The target is ribosomal silencing factor RsfS.

Target sequence: MEEIKITDLSSASPREVADKIIDILDYKDAKGIKLLHVEEKTILADYFVLCNGNSNTQLRSYAGELEYKMGLCNRPPRTIEGYNEASWIVLDFHSVIVHIFNKETRTFYNLEKLWEAATEEDISAQLRKKD

Starting minibinder sequence: FSEYVKGLIRIFRNNRLALLSFMRMYILQNADYLTEEELEELVEIFDRYIGPDAPRPSDEDLEKFGRIMERVRRRKQ

Here is the predicted structure of the unmutated complex.
Amino acid sequence: MEEIKITDLSSASPREVADKIIDILDYKDAKGIKLLHVEEKTILADYFVLCNGNSNTQLRSYAGELEYKMGLCNRPPRTIEGYNEASWIVLDFHSVIVHIFNKETRTFYNLEKLWEAATEEDISAQLRKKD
Amino acid sequence: FSEYVKGLIRIFRNNRLALLSFMRMYILQNADYLTEEELEELVEIFDRYIGPDAPRPSDEDLEKFGRIMERVRRRKQ
Repeated sequence: MEEIKITDLSSASPREVADKIIDILDYKDAKGIKLLHVEEKTILADYFVLCNGNSNTQLRSYAGELEYKMGLCNRPPRTIEGYNEASWIVLDFHSVIVHIFNKETRTFYNLEKLWEAATEEDISAQLRKKD
Repeated sequence: FSEYVKGLIRIFRNNRLALLSFMRMYILQNADYLTEEELEELVEIFDRYIGPDAPRPSDEDLEKFGRIMERVRRRKQ
């Protein structure tokens, strides 16, 4: 099983930043990982990365791992919001914004339907297969 | 307010980036159900909170968004 490689992302493209984030989340077994290309829909970022977890502790663990590993890659998040409540955590990596949802929150607010307007990238080849 | 709207307001009060991300996609998803005045109001709110140094979302702005969301939900019924 391959470990997450630490690379210098200070000059990385938005997609390279998103891909590293996806690899980190996948390594942590985050579920529902999606990559949305939002450049033409909002000025907030080029990509949204979505995932969900099943508990406040799990959401905080994903956010902490991203902060730590991306910091080692010279691309730490500008801000992390919602960390204490841990029902919807958002990490801002400039060109990429990461949304970590409690699964109940994702379902209750019908968030899947909300993002149907965005272009979803096919990342199935990138994700690890499970047993 | 419905439990749906109350819950979102609670989340957005302490999560400006969630508000901005949700609001933009909400406008795109619900354009056909928004009046011109409502759309202008939402854009005005969005512009107040964009940028890394923007303040926390105010209760006034969140309640305005909540009222618009409630009206849109009724229009869809």

All structures and changes in binding here are computed predictions, not lab measurements.

## Step 1: Y4 and L17

What happens if the binder changes Y to Q at position 4, in its first helix, and L to H at position 17, in its second?

Prediction: Modelled binding is weaker. Q4 still meets target Y109, and H17 adds hydrogen bonds to target E81 and D92, but binder R16 loses its salt bridge to E81. New polar contacts may not repay the ones they disturb.

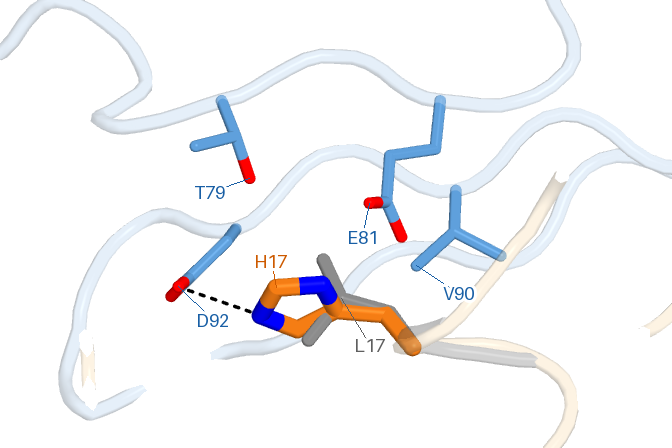
L to H at position 17, with the old side chain gray, the new one orange, and target residues, including E81 and D92, blue. Only one of the repeated predictions is pictured each time, with dashes for its possible hydrogen bonds; the text goes by what most predictions agree on, which may be fewer bonds.

## Step 2: F12 and L17

How about F to H at position 12 with L to I at position 17?

Prediction: A large predicted loss. Originally, F12 rests against target W88, and L17 against target E81, V90 and D92. The mutant cannot be placed reliably, so its contacts offer no explanation.

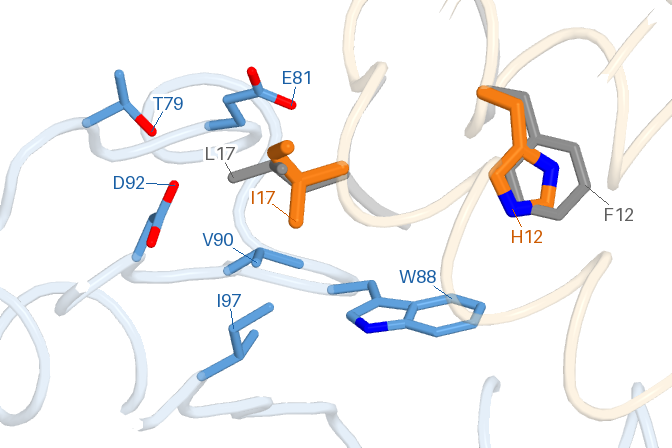
L to I at position 17 and F to H at position 12, with target E81, W88 and V90.

## Step 3: L17, A18 and R24

What follows from L to Y at position 17, A to V at position 18 and R to N at position 24?

Prediction: Computed affinity is far lower. The original residues meet target V90, W88 and K41, respectively. Extra bulk at 17 and 18 may crowd the interface, but there is no trustworthy bound structure to check.

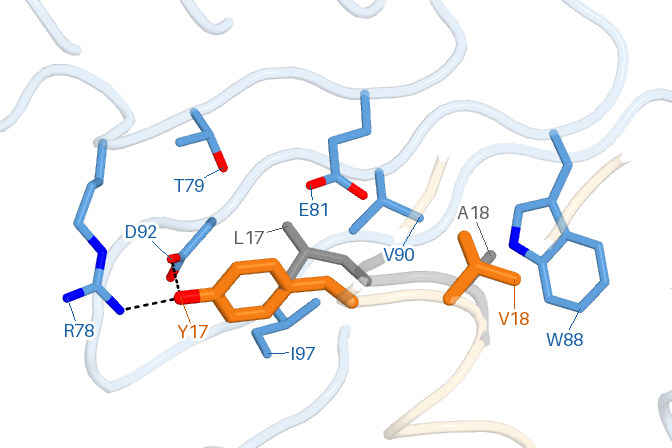
L to Y at position 17 and A to V at position 18, with target E81, W88 and V90.

## Step 4: G7 and M25

What do G to V at position 7 and M to I at position 25 do?

Prediction: They are expected to reduce affinity sharply. V7 reaches target T107, but binder I11 loses target Y109. I25 trades target V38 and W115 for F48. Both new side chains branch near the backbone, which may make them awkward to fit.

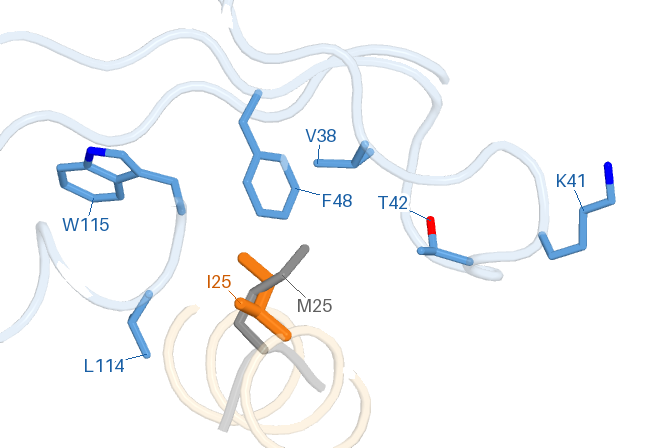
M to I at position 25, with target F48, L114 and W115.

## Step 5: L8 and I50

How does the binder take L to E at position 8 and, in its third helix, I to W at position 50?

Prediction: Modelled affinity is lower. W50 keeps the same target partners, I43 and L44. E8 adds contact with target F108 beside Y109, but placing a charge against these aromatic rings may be costly.

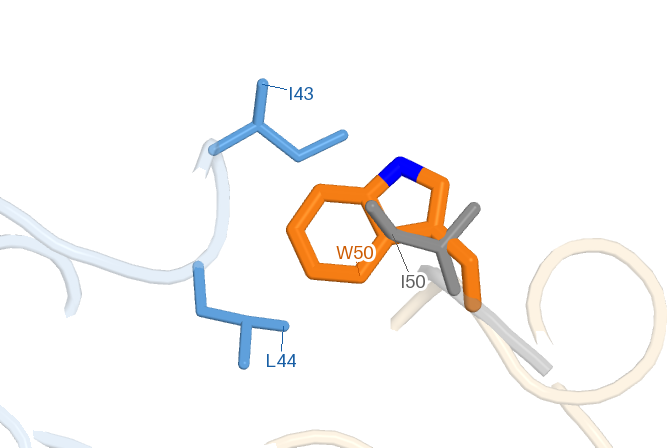
I to W at position 50, with target I43 and L44.

## Step 6: L17 and A18

What about L to M at position 17 and A to I at position 18?

Prediction: Computed binding is much weaker. I18 reaches target V90, while M17 loses V90 and D92. Binder N15 and F22 both lose their hold on target W88, suggesting that bulk at 18 displaces its neighbors.

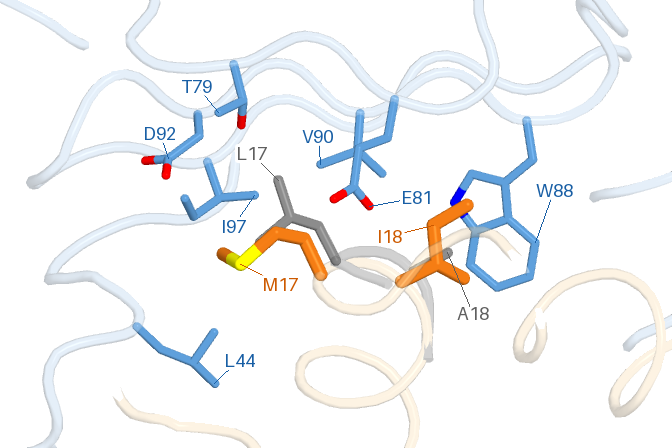
L to M at position 17 and A to I at position 18, with target W88, V90 and D92.

## Step 7: L17 and L20

What comes of L to N at position 17 and L to V at position 20?

Prediction: A predicted loss. The binder shifts, with N17 leaving target E81, V90 and D92 to hydrogen-bond to the backbone of H94. The shorter V20 loses target L44. The leucines probably help seat the second helix.

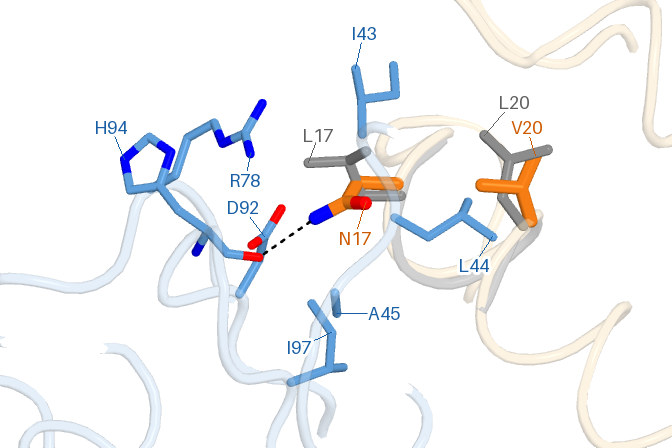
L to N at position 17 and L to V at position 20, with target L44 and H94 and the old binder overlaid on the new pose.

## Step 8: R24 and Y26

How do R to A at position 24 and Y to W at position 26 fare?

Prediction: A predicted gain, and both mutations are carried forward. Y26 only grazes target L114, whereas the larger W26 sits against it. That nonpolar contact may outweigh losing the hydrogen bond from R24 to the backbone of target K41, though either mutation could be responsible.

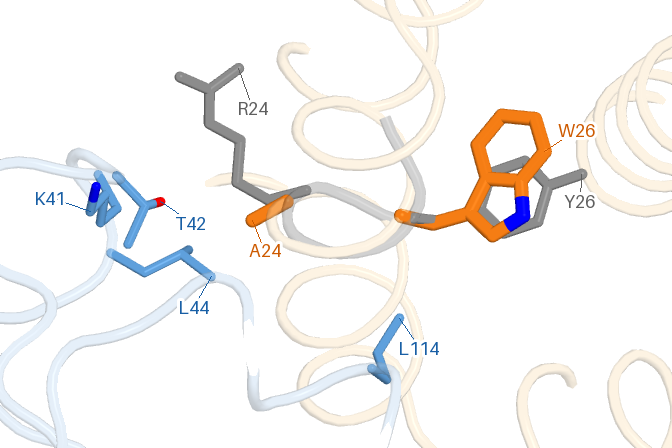
R to A at position 24 and Y to W at position 26, with target K41, T42 and L114.

## Step 9: I11 and F12

What do I to L at position 11 and F to Y at position 12 do to the best design so far?

Prediction: Modelled affinity is much lower. L11 keeps target W88 but loses Y109, and Y12 hardly meets W88. These chemically modest mutations seem to upset a close fit against the target's aromatic rings.

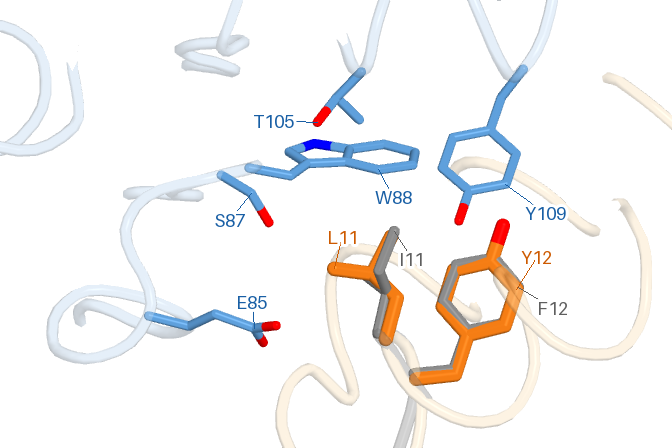
I to L at position 11 and F to Y at position 12, with target W88 and Y109.

## Step 10: A18 and P52

What if A to V at position 18 joins P to K at position 52, in a binder loop?

Prediction: The predicted loss is large. V18 adds contact with target V90, but binder F12 and N15 lose their interactions with target W88, again suggesting crowding. K52 also gives up proline's contact with target R78.

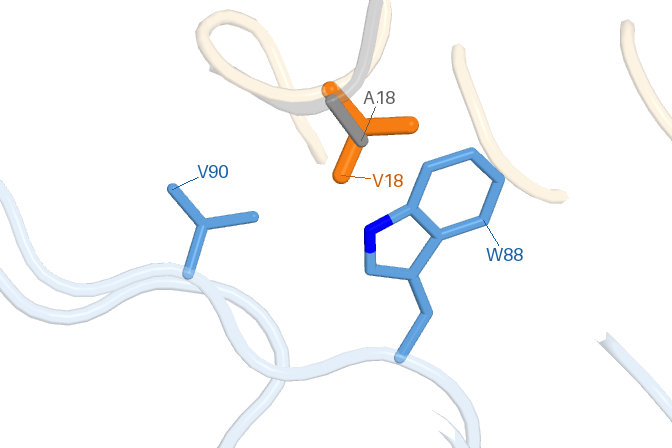
A to V at position 18, with target W88 and V90.

## Step 11: S21, F46 and P52

How about S to Q at position 21, F to T at position 46 and P to Q at position 52?

Prediction: Computed binding is far weaker. Q21 lacks serine's hydrogen bond to target H99, and the small, polar T46 leaves target I43 and L44. A new hydrogen bond from Q52 to target R78 apparently cannot compensate.

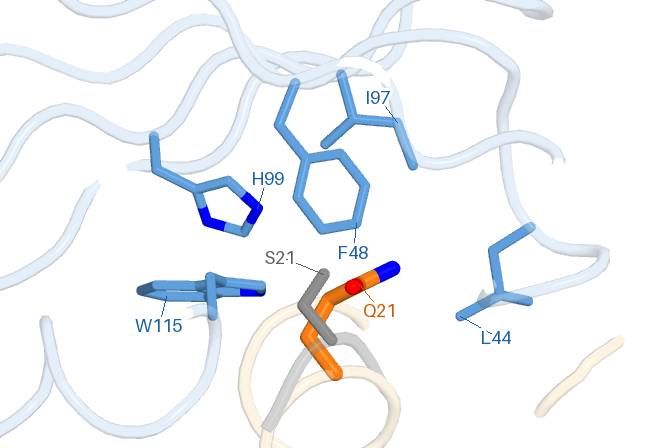
S to Q at position 21, with target L44, F48 and H99.

## Step 12: M25 and L28

What is the effect of M to G at position 25 and L to V at position 28?

Prediction: The pair is expected to enhance affinity, giving a new best design so far. G25 sheds most of methionine's contact with target T42, L114 and W115, and V28 loses target K41 and A117. However, the backbone of binder S21 gains a hydrogen bond to W115. Less bulk may let the helix settle closer.

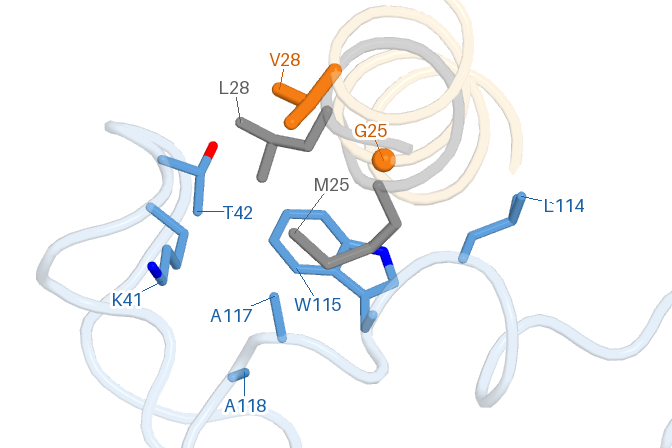
M to G at position 25 and L to V at position 28, with target K41, L114 and W115.

## Step 13: L19 and F22

Do L to A at position 19 and F to Y at position 22 alter binding?

Prediction: Modelled binding is about the same, and neither is kept. Position 19 has no lasting target contact either way. Y22 adds target L111 to its contact with L114, without a net benefit for the pair.

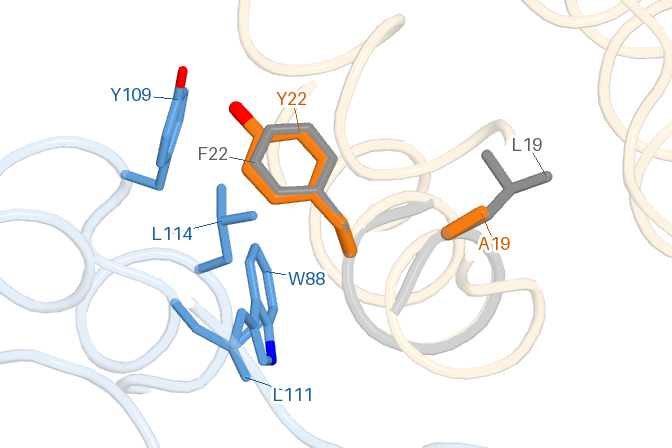
F to Y at position 22 and L to A at position 19, with target L111 and L114.

## Step 14: S21 and I50

What happens with S to G at position 21 and I to S at position 50?

Prediction: Computed affinity is lower. G21 keeps the backbone hydrogen bond to target W115 but has no side chain for F48 or H99. S50 loses only faint contact with target I43 and L44, so position 21 seems the likelier cause, though it is not tested alone.

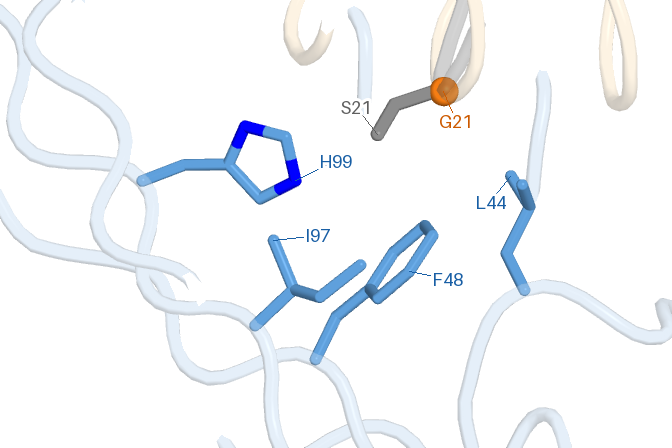
S to G at position 21, with target F48 and H99.

## Step 15: A18 and Q29

Where do A to G at position 18 and Q to F at position 29 lead?

Prediction: Expected affinity is essentially unchanged, so the best design so far stands. G18 loosens contact with target W88. F29 lies against target K113, L114 and E116 but loses a hydrogen bond to the K113 backbone. These effects may cancel.

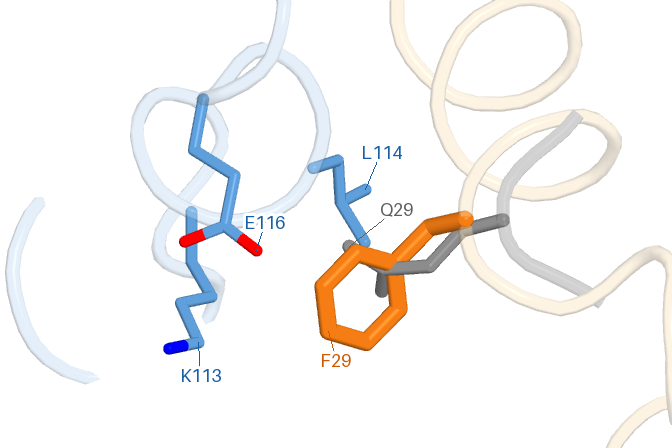
Q to F at position 29, with target K113, L114 and E116.

## Step 16: F22, V28 and G51

What about F to Y at position 22, V to L at position 28 and G to S at position 51?

Prediction: Modelled binding is stronger, and all three are kept. Y22 reaches target W88 and L111 as well as L114, the restored L28 meets target W115, and binder Q29 gains a hydrogen bond to target E116. S51, in a loop, has no stable target partner. Since Y22 also appears in the neutral step 13, the gain may depend on its companions.

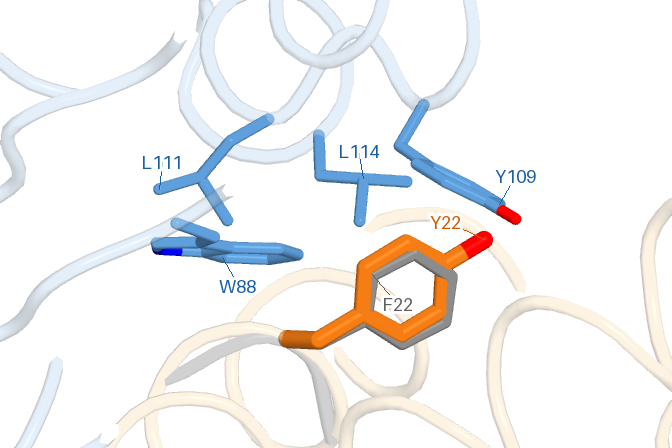
F to Y at position 22, with target W88, L111 and L114.

## Step 17: A18 and L28

How do A to L at position 18 and L to F at position 28 fare?

Prediction: They are expected to reduce affinity greatly. L18 still touches target W88, but binder F12 and Y22 no longer do, consistent with crowding. F28 leaves target W115 for K41 and A117.

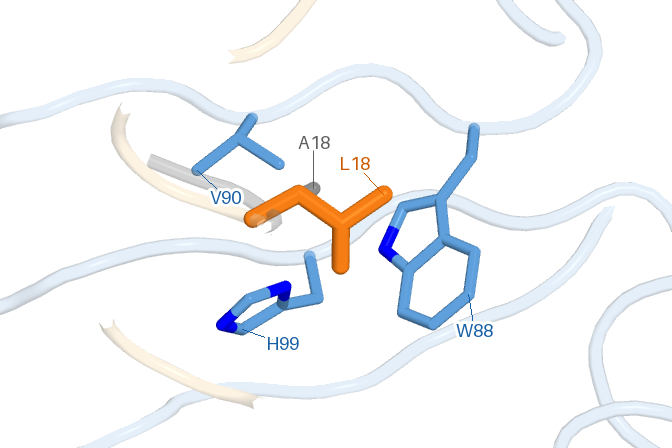
A to L at position 18, with target W88, V90 and H99.

## Step 18: Y22, G25 and Q29

What follows from Y to F at position 22, G to M at position 25 and Q to E at position 29?

Prediction: A large predicted loss. F22 keeps tyrosine's partners. M25 presses against target W115 while binder S21 and A24 lose it, as though methionine props the helix away. E29 also forfeits glutamine's hydrogen bonds to target K113 and E116.

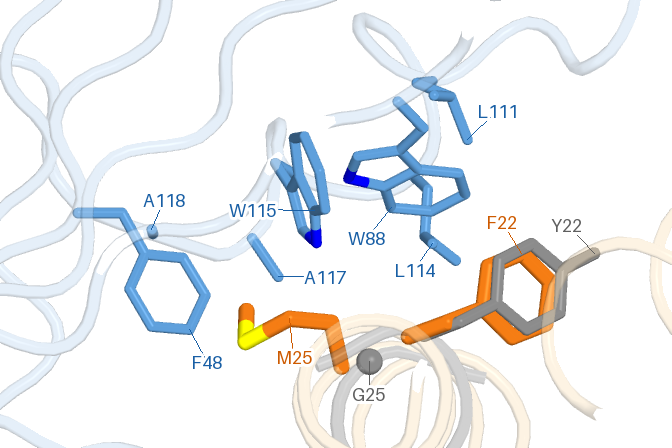
Y to F at position 22 and G to M at position 25, with target F48, L114 and W115.

## Step 19: L8 and Y22

What do L to V at position 8 and Y to F at position 22 do?

Prediction: Computed binding is weaker. The shorter V8 scarcely reaches target Y109, and binder Y4 loses that residue too, which may loosen the first helix. F22 trades target L111 for Y109.

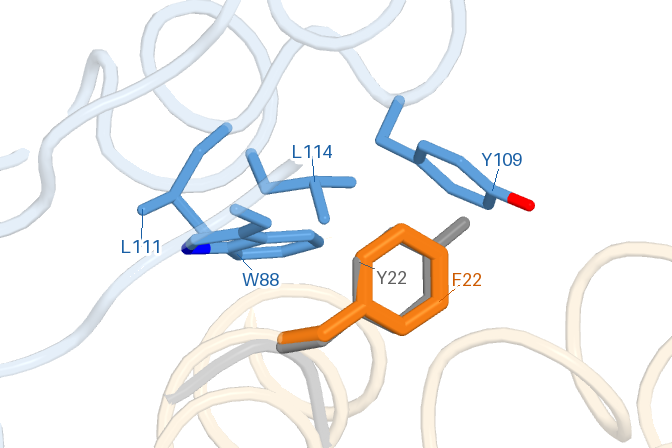
Y to F at position 22, with target W88, Y109 and L111.

## What RsfS wants from a binder

The best design overall: FSEYVKGLIRIFRNNRLALLSYMAGWILQNADYLTEEELEELVEIFDRYISPDAPRPSDEDLEKFGRIMERVRRRKQ

Its predicted affinity is far higher than the starting design's. It carries F to Y at position 22, R to A at position 24, M to G at position 25, Y to W at position 26 and G to S at position 51.

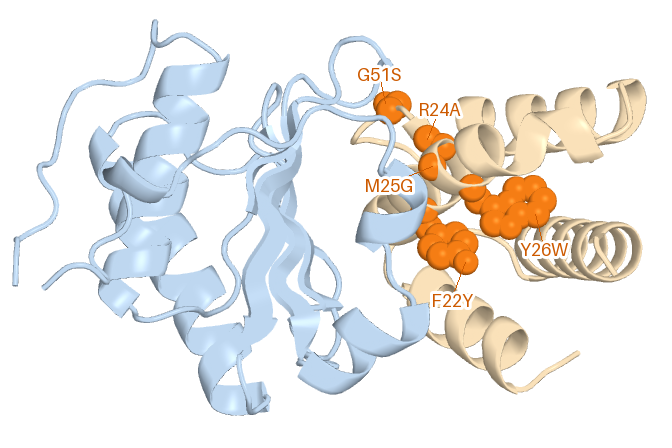
The final complex, with the target pale blue, the binder pale orange and side chains that differ from the start as orange spheres.

Because mutations come in groups, individual preferences are inferences. The predictions favor aromatic and nonpolar binder residues Y4, L8, I11 and F12 across target Y109 and W88, with N15, R16 and L17 around target E81. They also favor hydrophobic L20, F46 and I50 at the target's I43 and L44 loop, and a small hydrogen-bonding S21 facing target H99.

Around target L114 and W115, the favored binder has small A24 and G25, flanked by larger Y22, W26 and L28, with Q29 supplying hydrogen bonds. The predictions argue against anything larger than alanine at position 18, bulk at position 25, replacing L17, or putting polar side chains at the hydrophobic contacts.